# Review of a minibinder against a DUF433 protein

The target is a DUF433 domain-containing protein from a Chloroflexota bacterium.

Target sequence: MVATAVHEHRYVHEVPGVNGGYPVVRGTRTPVRSIVEIFRQLDDFDRTAAYFSHLSPEQVRDALEYYIVHPERVDEDQRLNQAAWRRLTGR

Starting binder sequence: NKLVKIILEAIAIVKKKLNQSGDDSPTAEQMKKLLDKAKESIERKNYEKAKKFARKLQAAASDFDSSEVQFVVDNMFEIVLKVLIQQ

Predicted starting complex, target first:
């Protein structure tokens, strides 16, 4: 079993009232969920970071590493986000 | 394009909520103007401009007390990025 990352996530935290309390990049409203989604489509770190021009590459990298360590937390954010979107648009 | 339709629907939903709220604050008026600019950018297929306005909307919404408005505005940025990637 691979040990979990031993370092704190310097640029990721959870803030009540921001993104439903799910992980965001510190000092921003950018969800880790969003960074993971764009990375899945591009499969390229440098291109992903370029699309998040309001973030440093270090912030983007830390968000992707957060997902590696806490995939279930981010996946739940994605599921709840999809459900909220469907509810808003009249499902 | 499904993503473009989603974004335009989201803009309409937020504008409707803002109009119905009775909130006449400068923040609410600023958001309505930014939503119009984002809509125009998307209609003209200027998705880089749409990205710019989505970011400005996120900044404006941080002071706005509506979780539904904040949800749409926050997700708008992600959807615009997805459209840009398709280009």
């Amino acid at each position: 079993m691979v040990a979990t990352a031993v370092h704190e996530h310097r640029y990721v935290h959870e803030v009540p009232g921001v993104n439903g309390g799910y992980p965001v990049v510190r000092g921003t409203r950018t969800p880790v969920r969003s960074i993971v989604e764009i990375f899945r489509q591009l499969d390229d770190f440098d291109r992903t970071a370029a699309y998040f021009s309001h973030l440093s590459p270090e912030q983007v990298r830390d968000a992707l590493e957060y997902y590696i360590v806490h995939p279930e937390r981010v996946d739940e954010d994605q599921r709840l986000n999809q459900a909220a979107w469907r509810r808003l648009t009249g499902r | 394009n499904k993503l473009v339709k989603i974004i335009l629907e989201a803009i309409a939903i937020v504008k409707k909520k803002l109009n119905q709220s009775g909130d006449d604050s400068p923040t609410a008026e600023q958001m309505k103007k930014l939503l119009d600019k984002a809509k125009e950018s998307i209609e003209r297929k200027n998705y880089e401009k749409a990205k710019k306005f989505a970011r400005k909307l996120q900044a404006a919404a941080s002071d706005f007390d509506s979780s539904e408005v904040q949800f749409v505005v926050d997700n708008m940025f992600e959807i615009v990025l997805k459209v840009l990637i398709q280009q």

All structures and binding effects here are computed and would need to be confirmed by experiment.

## 1. Arg55His/Ser62Asp

In the binder's third helix, Arg55 rests against target His54, and Ser62 only grazes target Arg29. The Arg55His/Ser62Asp form is predicted to grip the target more tightly and becomes the running best.

His55 keeps the His54 contact, while Asp62 forms a salt bridge with Arg29. The new charge pair is the likelier source of the gain, though neither edit is tested alone.

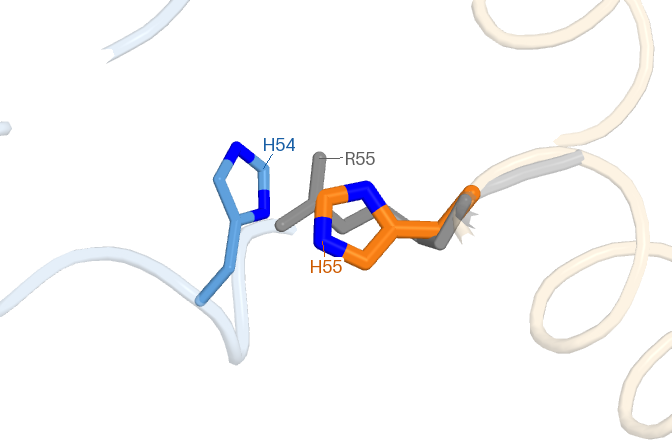
Arg55His beside target His54, with the old side chain gray, the new one orange and the target residue blue. In every panel, a dashed line is a polar contact in that particular model; the text follows the consensus of the predictions, so the two can differ.

## 2. Glu78Asn/Leu81Tyr

In the binder's fourth helix, Glu78 forms a salt bridge with target Arg33 and a hydrogen bond with Ser34, while Leu81 touches target Ile38 and Phe52. Carrying both edits, the binder is predicted to bind far worse than the running best.

Asn78 trades both partners for a hydrogen bond to target Glu37, and Tyr81 additionally reaches target Tyr51 and His54. The lost charge pair, the bulkier ring or both could be responsible.

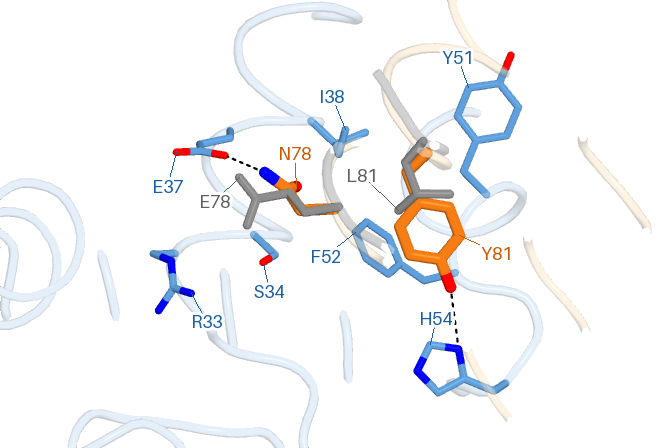
Glu78Asn/Leu81Tyr with target Arg33, Ser34, Glu37, Ile38, Tyr51, Phe52 and His54.

## 3. Asp74Glu/Lys82Ser

Both fourth-helix residues form salt bridges, Asp74 with target Arg29 and Lys82 with target Glu37. With Asp74Glu/Lys82Ser, the modelled association seems to deteriorate sharply.

Glu74 keeps its bridge and reaches target Asn19, but Ser82 finds no lasting partner. Nearby packing against target Tyr51 and Phe52 also changes. Serine may be too short, or the longer acid may shift the helix.

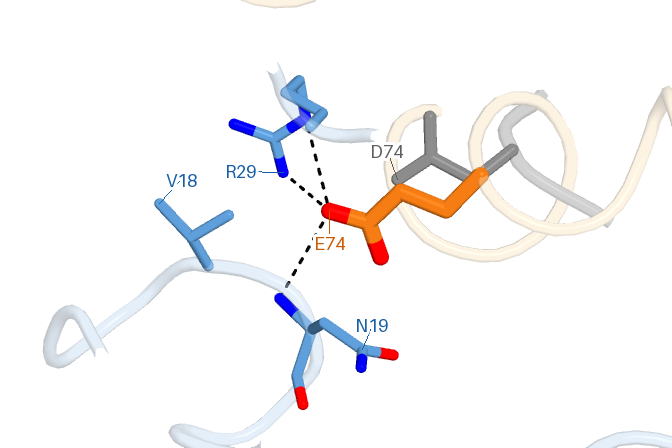
Asp74Glu with target Val18, Asn19 and Arg29.

## 4. Leu81Pro

Binder Leu81 lies against the hydrophobic target residues Ile38 and Phe52. The Leu81Pro variant is expected to bind much less strongly.

No reliable bound arrangement emerges, so there are no contacts to interpret. Proline lacks a backbone amide hydrogen and probably disrupts the helix that carries most of the interface.

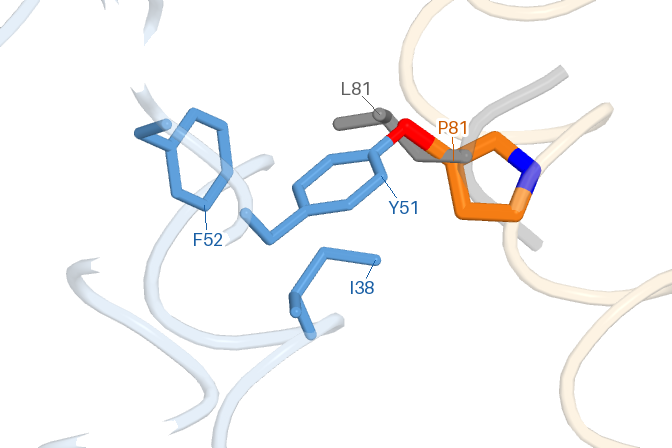
Leu81Pro with target Ile38, Tyr51 and Phe52.

## 5. Leu81Phe/Ile85Leu

Binder Leu81 touches target Ile38 and Phe52, and one turn along, Ile85 sits among target Ile38, Leu42 and Tyr51. This form of the binder is predicted to grip far less tightly.

Phe81 takes over the former partners of Ile85, leaving Leu85 against target Gln41 and Leu42. Binder Leu84 also loses target Tyr51. Both edits preserve hydrophobicity, which suggests that shape matters on this patch.

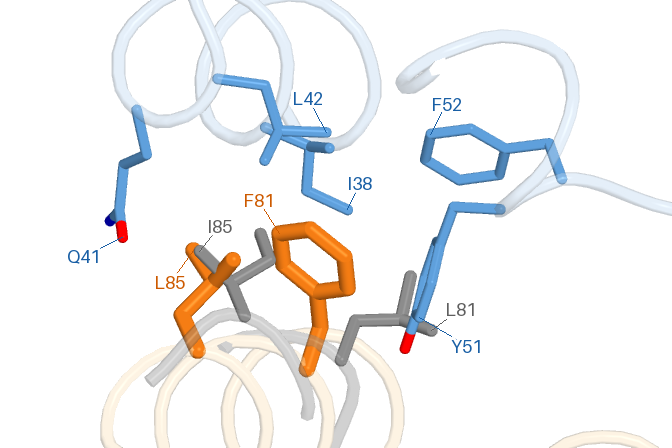
Leu81Phe/Ile85Leu with target Ile38, Gln41, Leu42, Tyr51 and Phe52.

## 6. Lys82His

Binder Lys82 lies along target Glu37 and pairs with its charge. Carrying Lys82His, the binder is computed to bind worse than the running best.

His82 leaves Glu37 to touch target Ile38 and hydrogen-bond to Gln41, while binder Leu81 loses its Ile38 contact. The rigid ring may unsettle neighbouring packing without making up for the lysine's interactions.

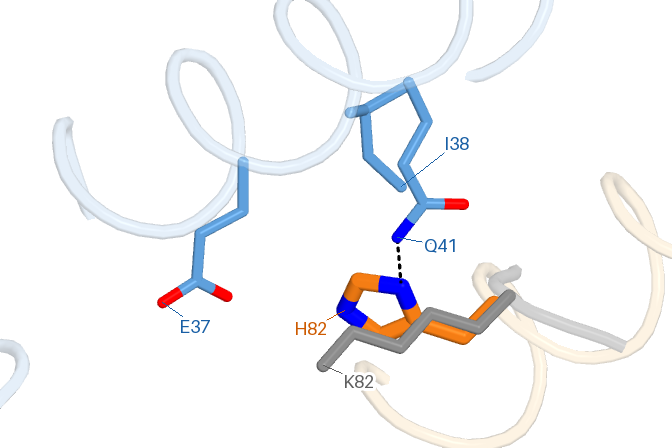
Lys82His with target Glu37, Ile38 and Gln41.

## 7. Leu81Val

This edit shortens binder Leu81, which contacts target Ile38 and Phe52. With Leu81Val, the predicted association seems to improve, and the edit joins Arg55His/Ser62Asp in the running best.

Val81 touches target Ile38 and Tyr51, and binder Phe77 now meets target Phe52. A compact side chain may let the helix settle better, consistent with the poor showing of the mutants with rings here.

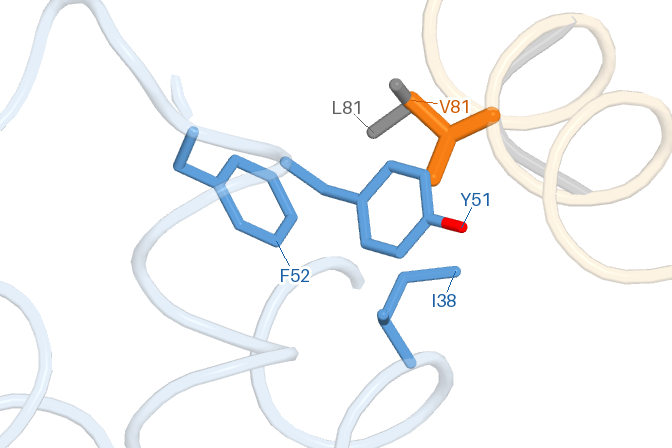
Leu81Val with target Ile38, Tyr51 and Phe52.

## 8. Ser67Asp

Ser67, in the binder's fourth helix, has no persistent contact with the target. The Ser67Asp variant is predicted to bind about as strongly as the running best and is not kept.

Asp67 finds no partner either, which probably explains why the added charge matters little.

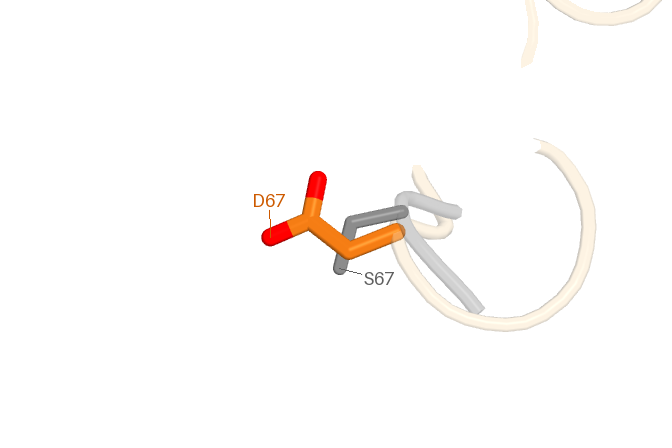
Ser67Asp, with no target residue close enough to draw.

## 9. Lys82Leu

Leucine replaces binder Lys82, the salt-bridge partner of target Glu37. The Lys82Leu form is modelled to grip about as tightly as the running best, so lysine stays.

Leu82 rests on target Ile38 and Gln41, and binder Glu78 loses its bridge to target Arg33. Aliphatic packing apparently offsets the lost charge pairs, so a positive charge at position 82 seems replaceable.

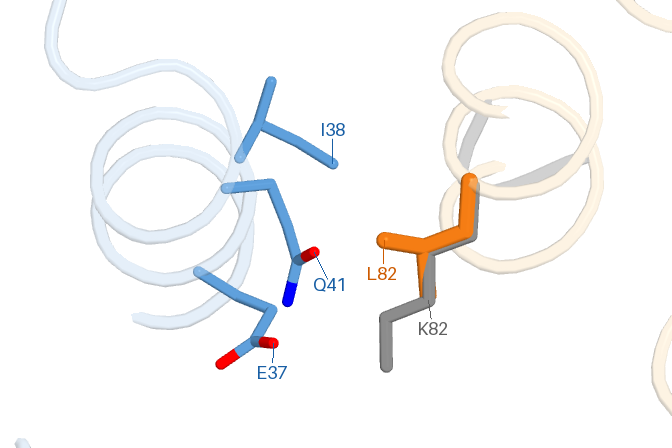
Lys82Leu with target Glu37, Ile38 and Gln41.

## 10. Gln70Asp/Asp74Phe

Binder Gln70 leans on target Arg29, and binder Asp74 forms a salt bridge with it. Carrying Gln70Asp/Asp74Phe, the binder is predicted to bind far worse than the running best.

Asp70 picks up a bridge to Arg29, while Phe74 spreads over target Arg29, Thr30, Pro31 and Ser34. Binder His55 and Phe77 both lose target His54. An acid one turn earlier apparently cannot compensate for this rearrangement.

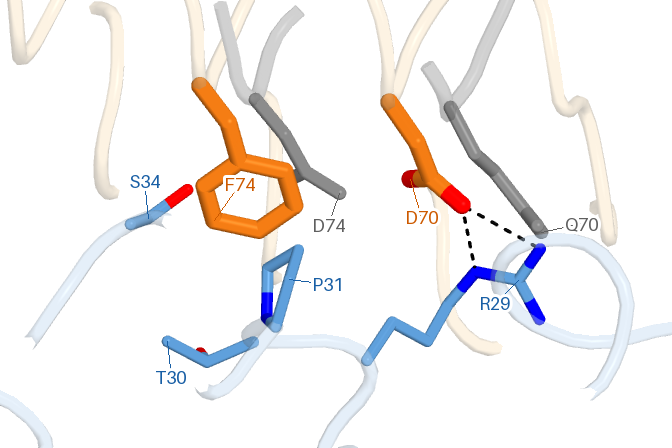
Gln70Asp/Asp74Phe with target Arg29, Thr30, Pro31 and Ser34, the old binder superimposed on the new pose.

## 11. Asp74Phe

Binder Asp74, paired with target Arg29, is now replaced on its own. With Asp74Phe, the computed association seems to deteriorate greatly.

The ring touches target Val18, Asn19, Arg29 and Pro31 but cannot form a salt bridge. This target loop seems to need an acid opposite it more than extra packing, and the edit could by itself account for the previous result.

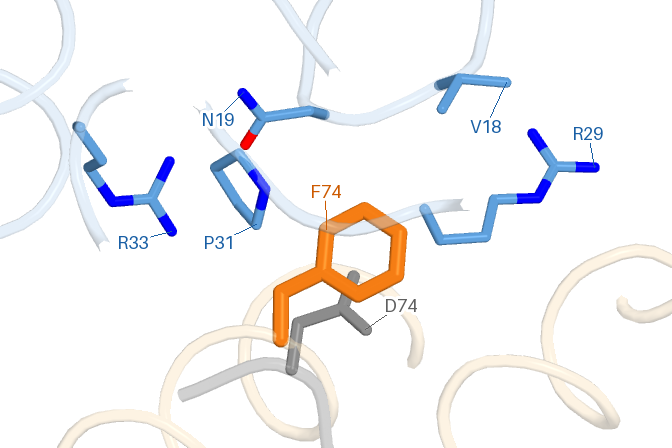
Asp74Phe with target Val18, Asn19, Arg29, Pro31 and Arg33.

## 12. Val72Trp/Ile79Phe

On the binder's fourth helix, Val72 and Ile79 both touch target Trp85, and Val72 also meets target Leu88. This variant is expected to bind less strongly.

The aromatic replacements keep the same partners, while binder Glu78 loses its bridge to target Arg33. Added bulk at either position may nudge the helix out of place.

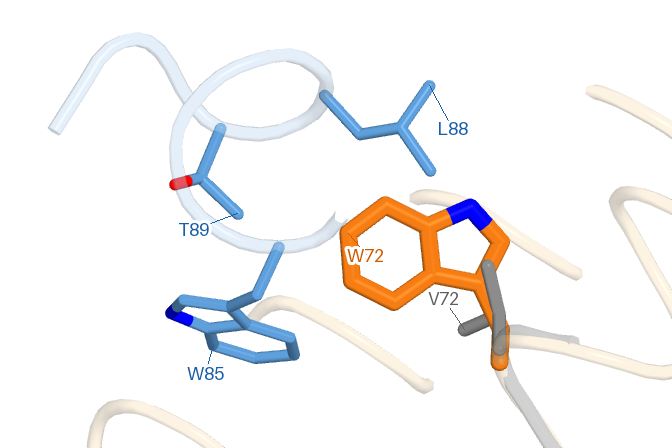
Val72Trp with target Trp85, Leu88 and Thr89.

## 13. Lys51Asn

Lys51, in the binder's third helix, hydrogen-bonds to the backbone of target Tyr51. The Lys51Asn form is predicted to grip much less tightly.

Asn51 only brushes Tyr51, and binder Phe77 loses target His54. Asparagine can donate hydrogen bonds but probably lacks the reach for this one.

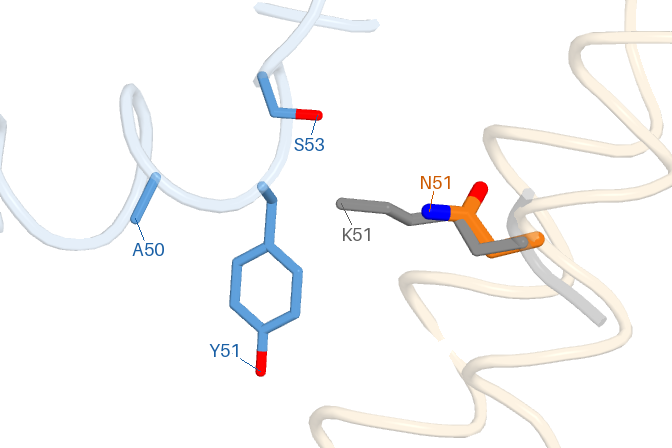
Lys51Asn with target Ala50, Tyr51 and Ser53.

## 14. Gln58Ile

Gln58, also in the binder's third helix, makes only glancing contact with target Arg29. Carrying Gln58Ile, the binder is computed to bind worse than the running best.

Ile58 lies against Arg29, and no contact is lost, so the contacts do not explain the decline. A branched nonpolar group may suit these charged surroundings poorly.

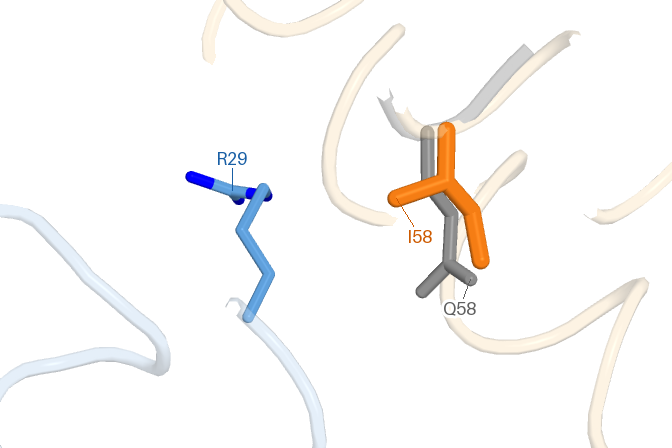
Gln58Ile beside target Arg29.

## 15. Ile85Arg

Binder Ile85 covers target Ile38, Leu42 and Tyr51. With Ile85Arg, the modelled association seems to deteriorate severely.

Arg85 touches target Gln41 and Leu42, leaves Ile38 and Tyr51, and comes close to target Arg47. Lost hydrophobic packing and repulsion between positive charges probably both contribute.

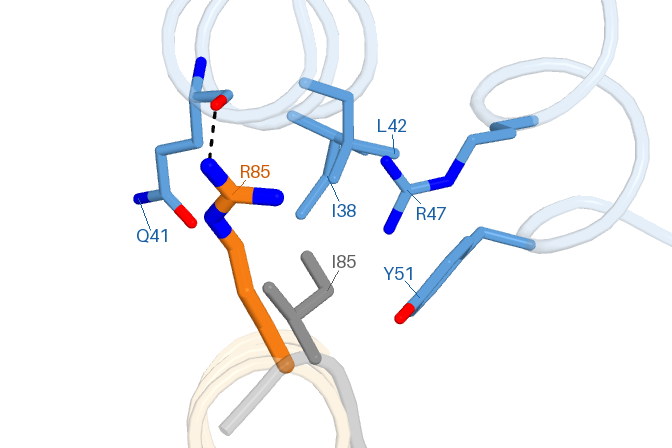
Ile85Arg with target Ile38, Gln41, Leu42, Arg47 and Tyr51.

## 16. His55Ser/Ile85Trp

Binder His55 rests on target His54, and binder Ile85 on target Ile38, Leu42 and Tyr51. The His55Ser/Ile85Trp variant is predicted to bind far less strongly.

Ser55 has no stable partner, and the new tryptophan meets target Leu42, Arg47 and Tyr51 but misses Ile38. One side chain may be too small and the other too large, though this mutant cannot separate their effects.

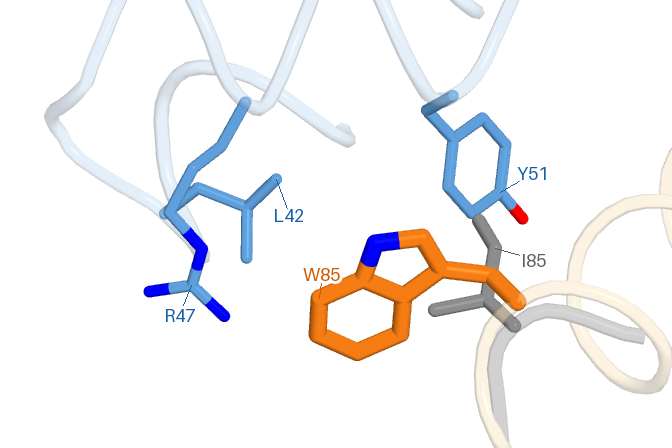
Ile85Trp with target Leu42, Arg47 and Tyr51, the old binder superimposed on the new pose.

## 17. Gln58Asp/Phe77His

Binder Gln58 skims target Arg29, while Phe77, on the fourth helix, lies against target Phe52 and His54. This form of the binder is modelled to grip less tightly.

Asp58 touches Arg29 without forming a salt bridge, and binder Asp62 and Gln70 stop packing against that arginine. His77 keeps Phe52 and hydrogen-bonds to the backbone of target Tyr51, but loses His54. Either disturbance could explain the decline.

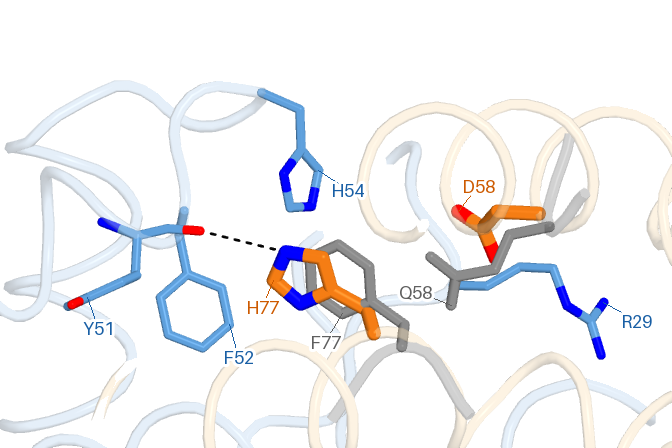
Gln58Asp/Phe77His with target Arg29, Tyr51, Phe52 and His54.

## 18. Gln58Val

Valine replaces binder Gln58, which scarcely reaches target Arg29. Carrying Gln58Val, the binder is expected to bind worse than the running best.

Val58 settles against Arg29 with no other contacts changing, so the cause is again unclear. Valine, isoleucine and aspartate all favor helices less than glutamine does, which may link the results at this position.

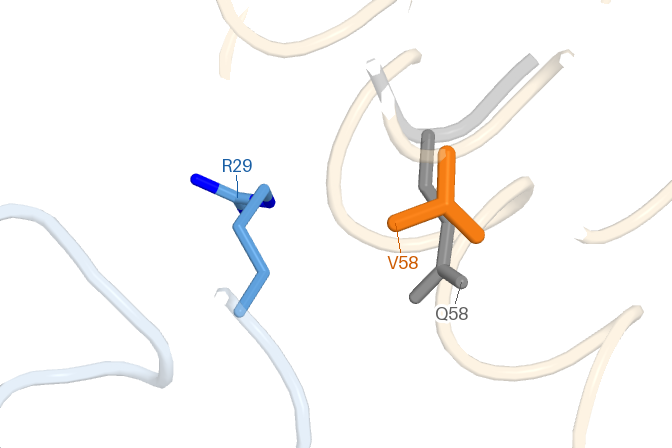
Gln58Val beside target Arg29.

## 19. Val72Gln

Binder Val72 sits against target Trp85 and Leu88. With Val72Gln, the predicted association seems to deteriorate sharply.

Gln72 keeps Trp85 but loses Leu88, and binder Glu78 comes near the like charge of target Glu37. A polar amide is probably a poor match for this hydrophobic surface.

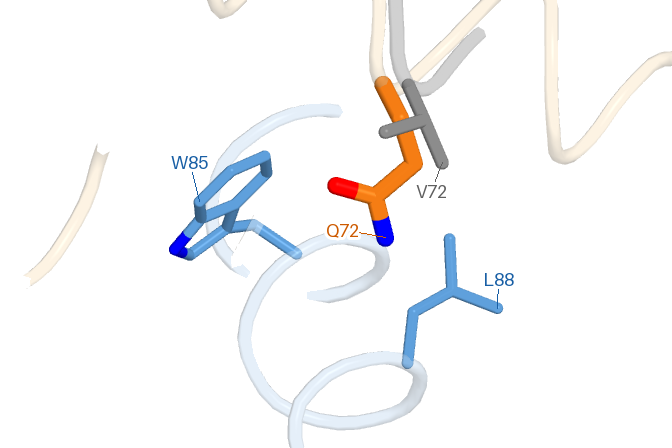
Val72Gln with target Trp85 and Leu88.

## The resulting design

The best design overall carries Arg55His/Ser62Asp/Leu81Val. It is predicted to bind far better than the starting binder, and its interface is modelled with confidence.

Final binder sequence: NKLVKIILEAIAIVKKKLNQSGDDSPTAEQMKKLLDKAKESIERKNYEKAKKFAHKLQAAADDFDSSEVQFVVDNMFEIVVKVLIQQ

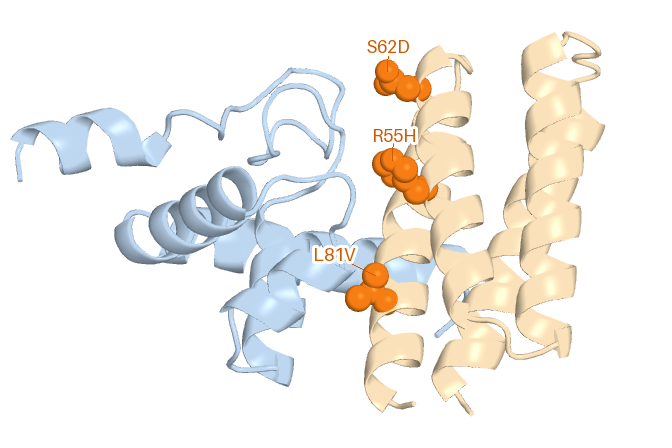
The whole final complex, with the target pale blue, the binder pale orange and the side chains changed by Arg55His/Ser62Asp/Leu81Val as orange spheres.

## What this target wants from a binder

The predictions favor a fourth helix that covers two hydrophobic patches with closely fitting side chains. Binder Phe71, Val72 and Ile79 gather around target Trp85, while binder Val81, Leu84 and Ile85 cover the surface formed by target Ile38, Leu42 and Tyr51. Beside that surface, binder Phe77 meets target Phe52 and His54. Compact aliphatic residues fare best at binder positions 72, 81 and 85.

The favored polar arrangement places binder Asp62 and Asp74 against target Arg29, with the clearest evidence for Asp74, and binder Glu78 against target Arg33 and Ser34. On the binder's third helix, it keeps a long hydrogen-bond donor at 51, histidine at 55 and glutamine at 58. Binder position 82 accepts lysine or leucine, and 67 accepts serine or aspartate.

The predictions disfavor proline at binder position 81, a polar amide at 72, phenylalanine in place of the acid at 74, histidine at 82, a positive charge at 85 and β-branched residues at 58. Large rings at 72, 79, 81 and 85 also look unfavorable, although that evidence comes only from paired edits.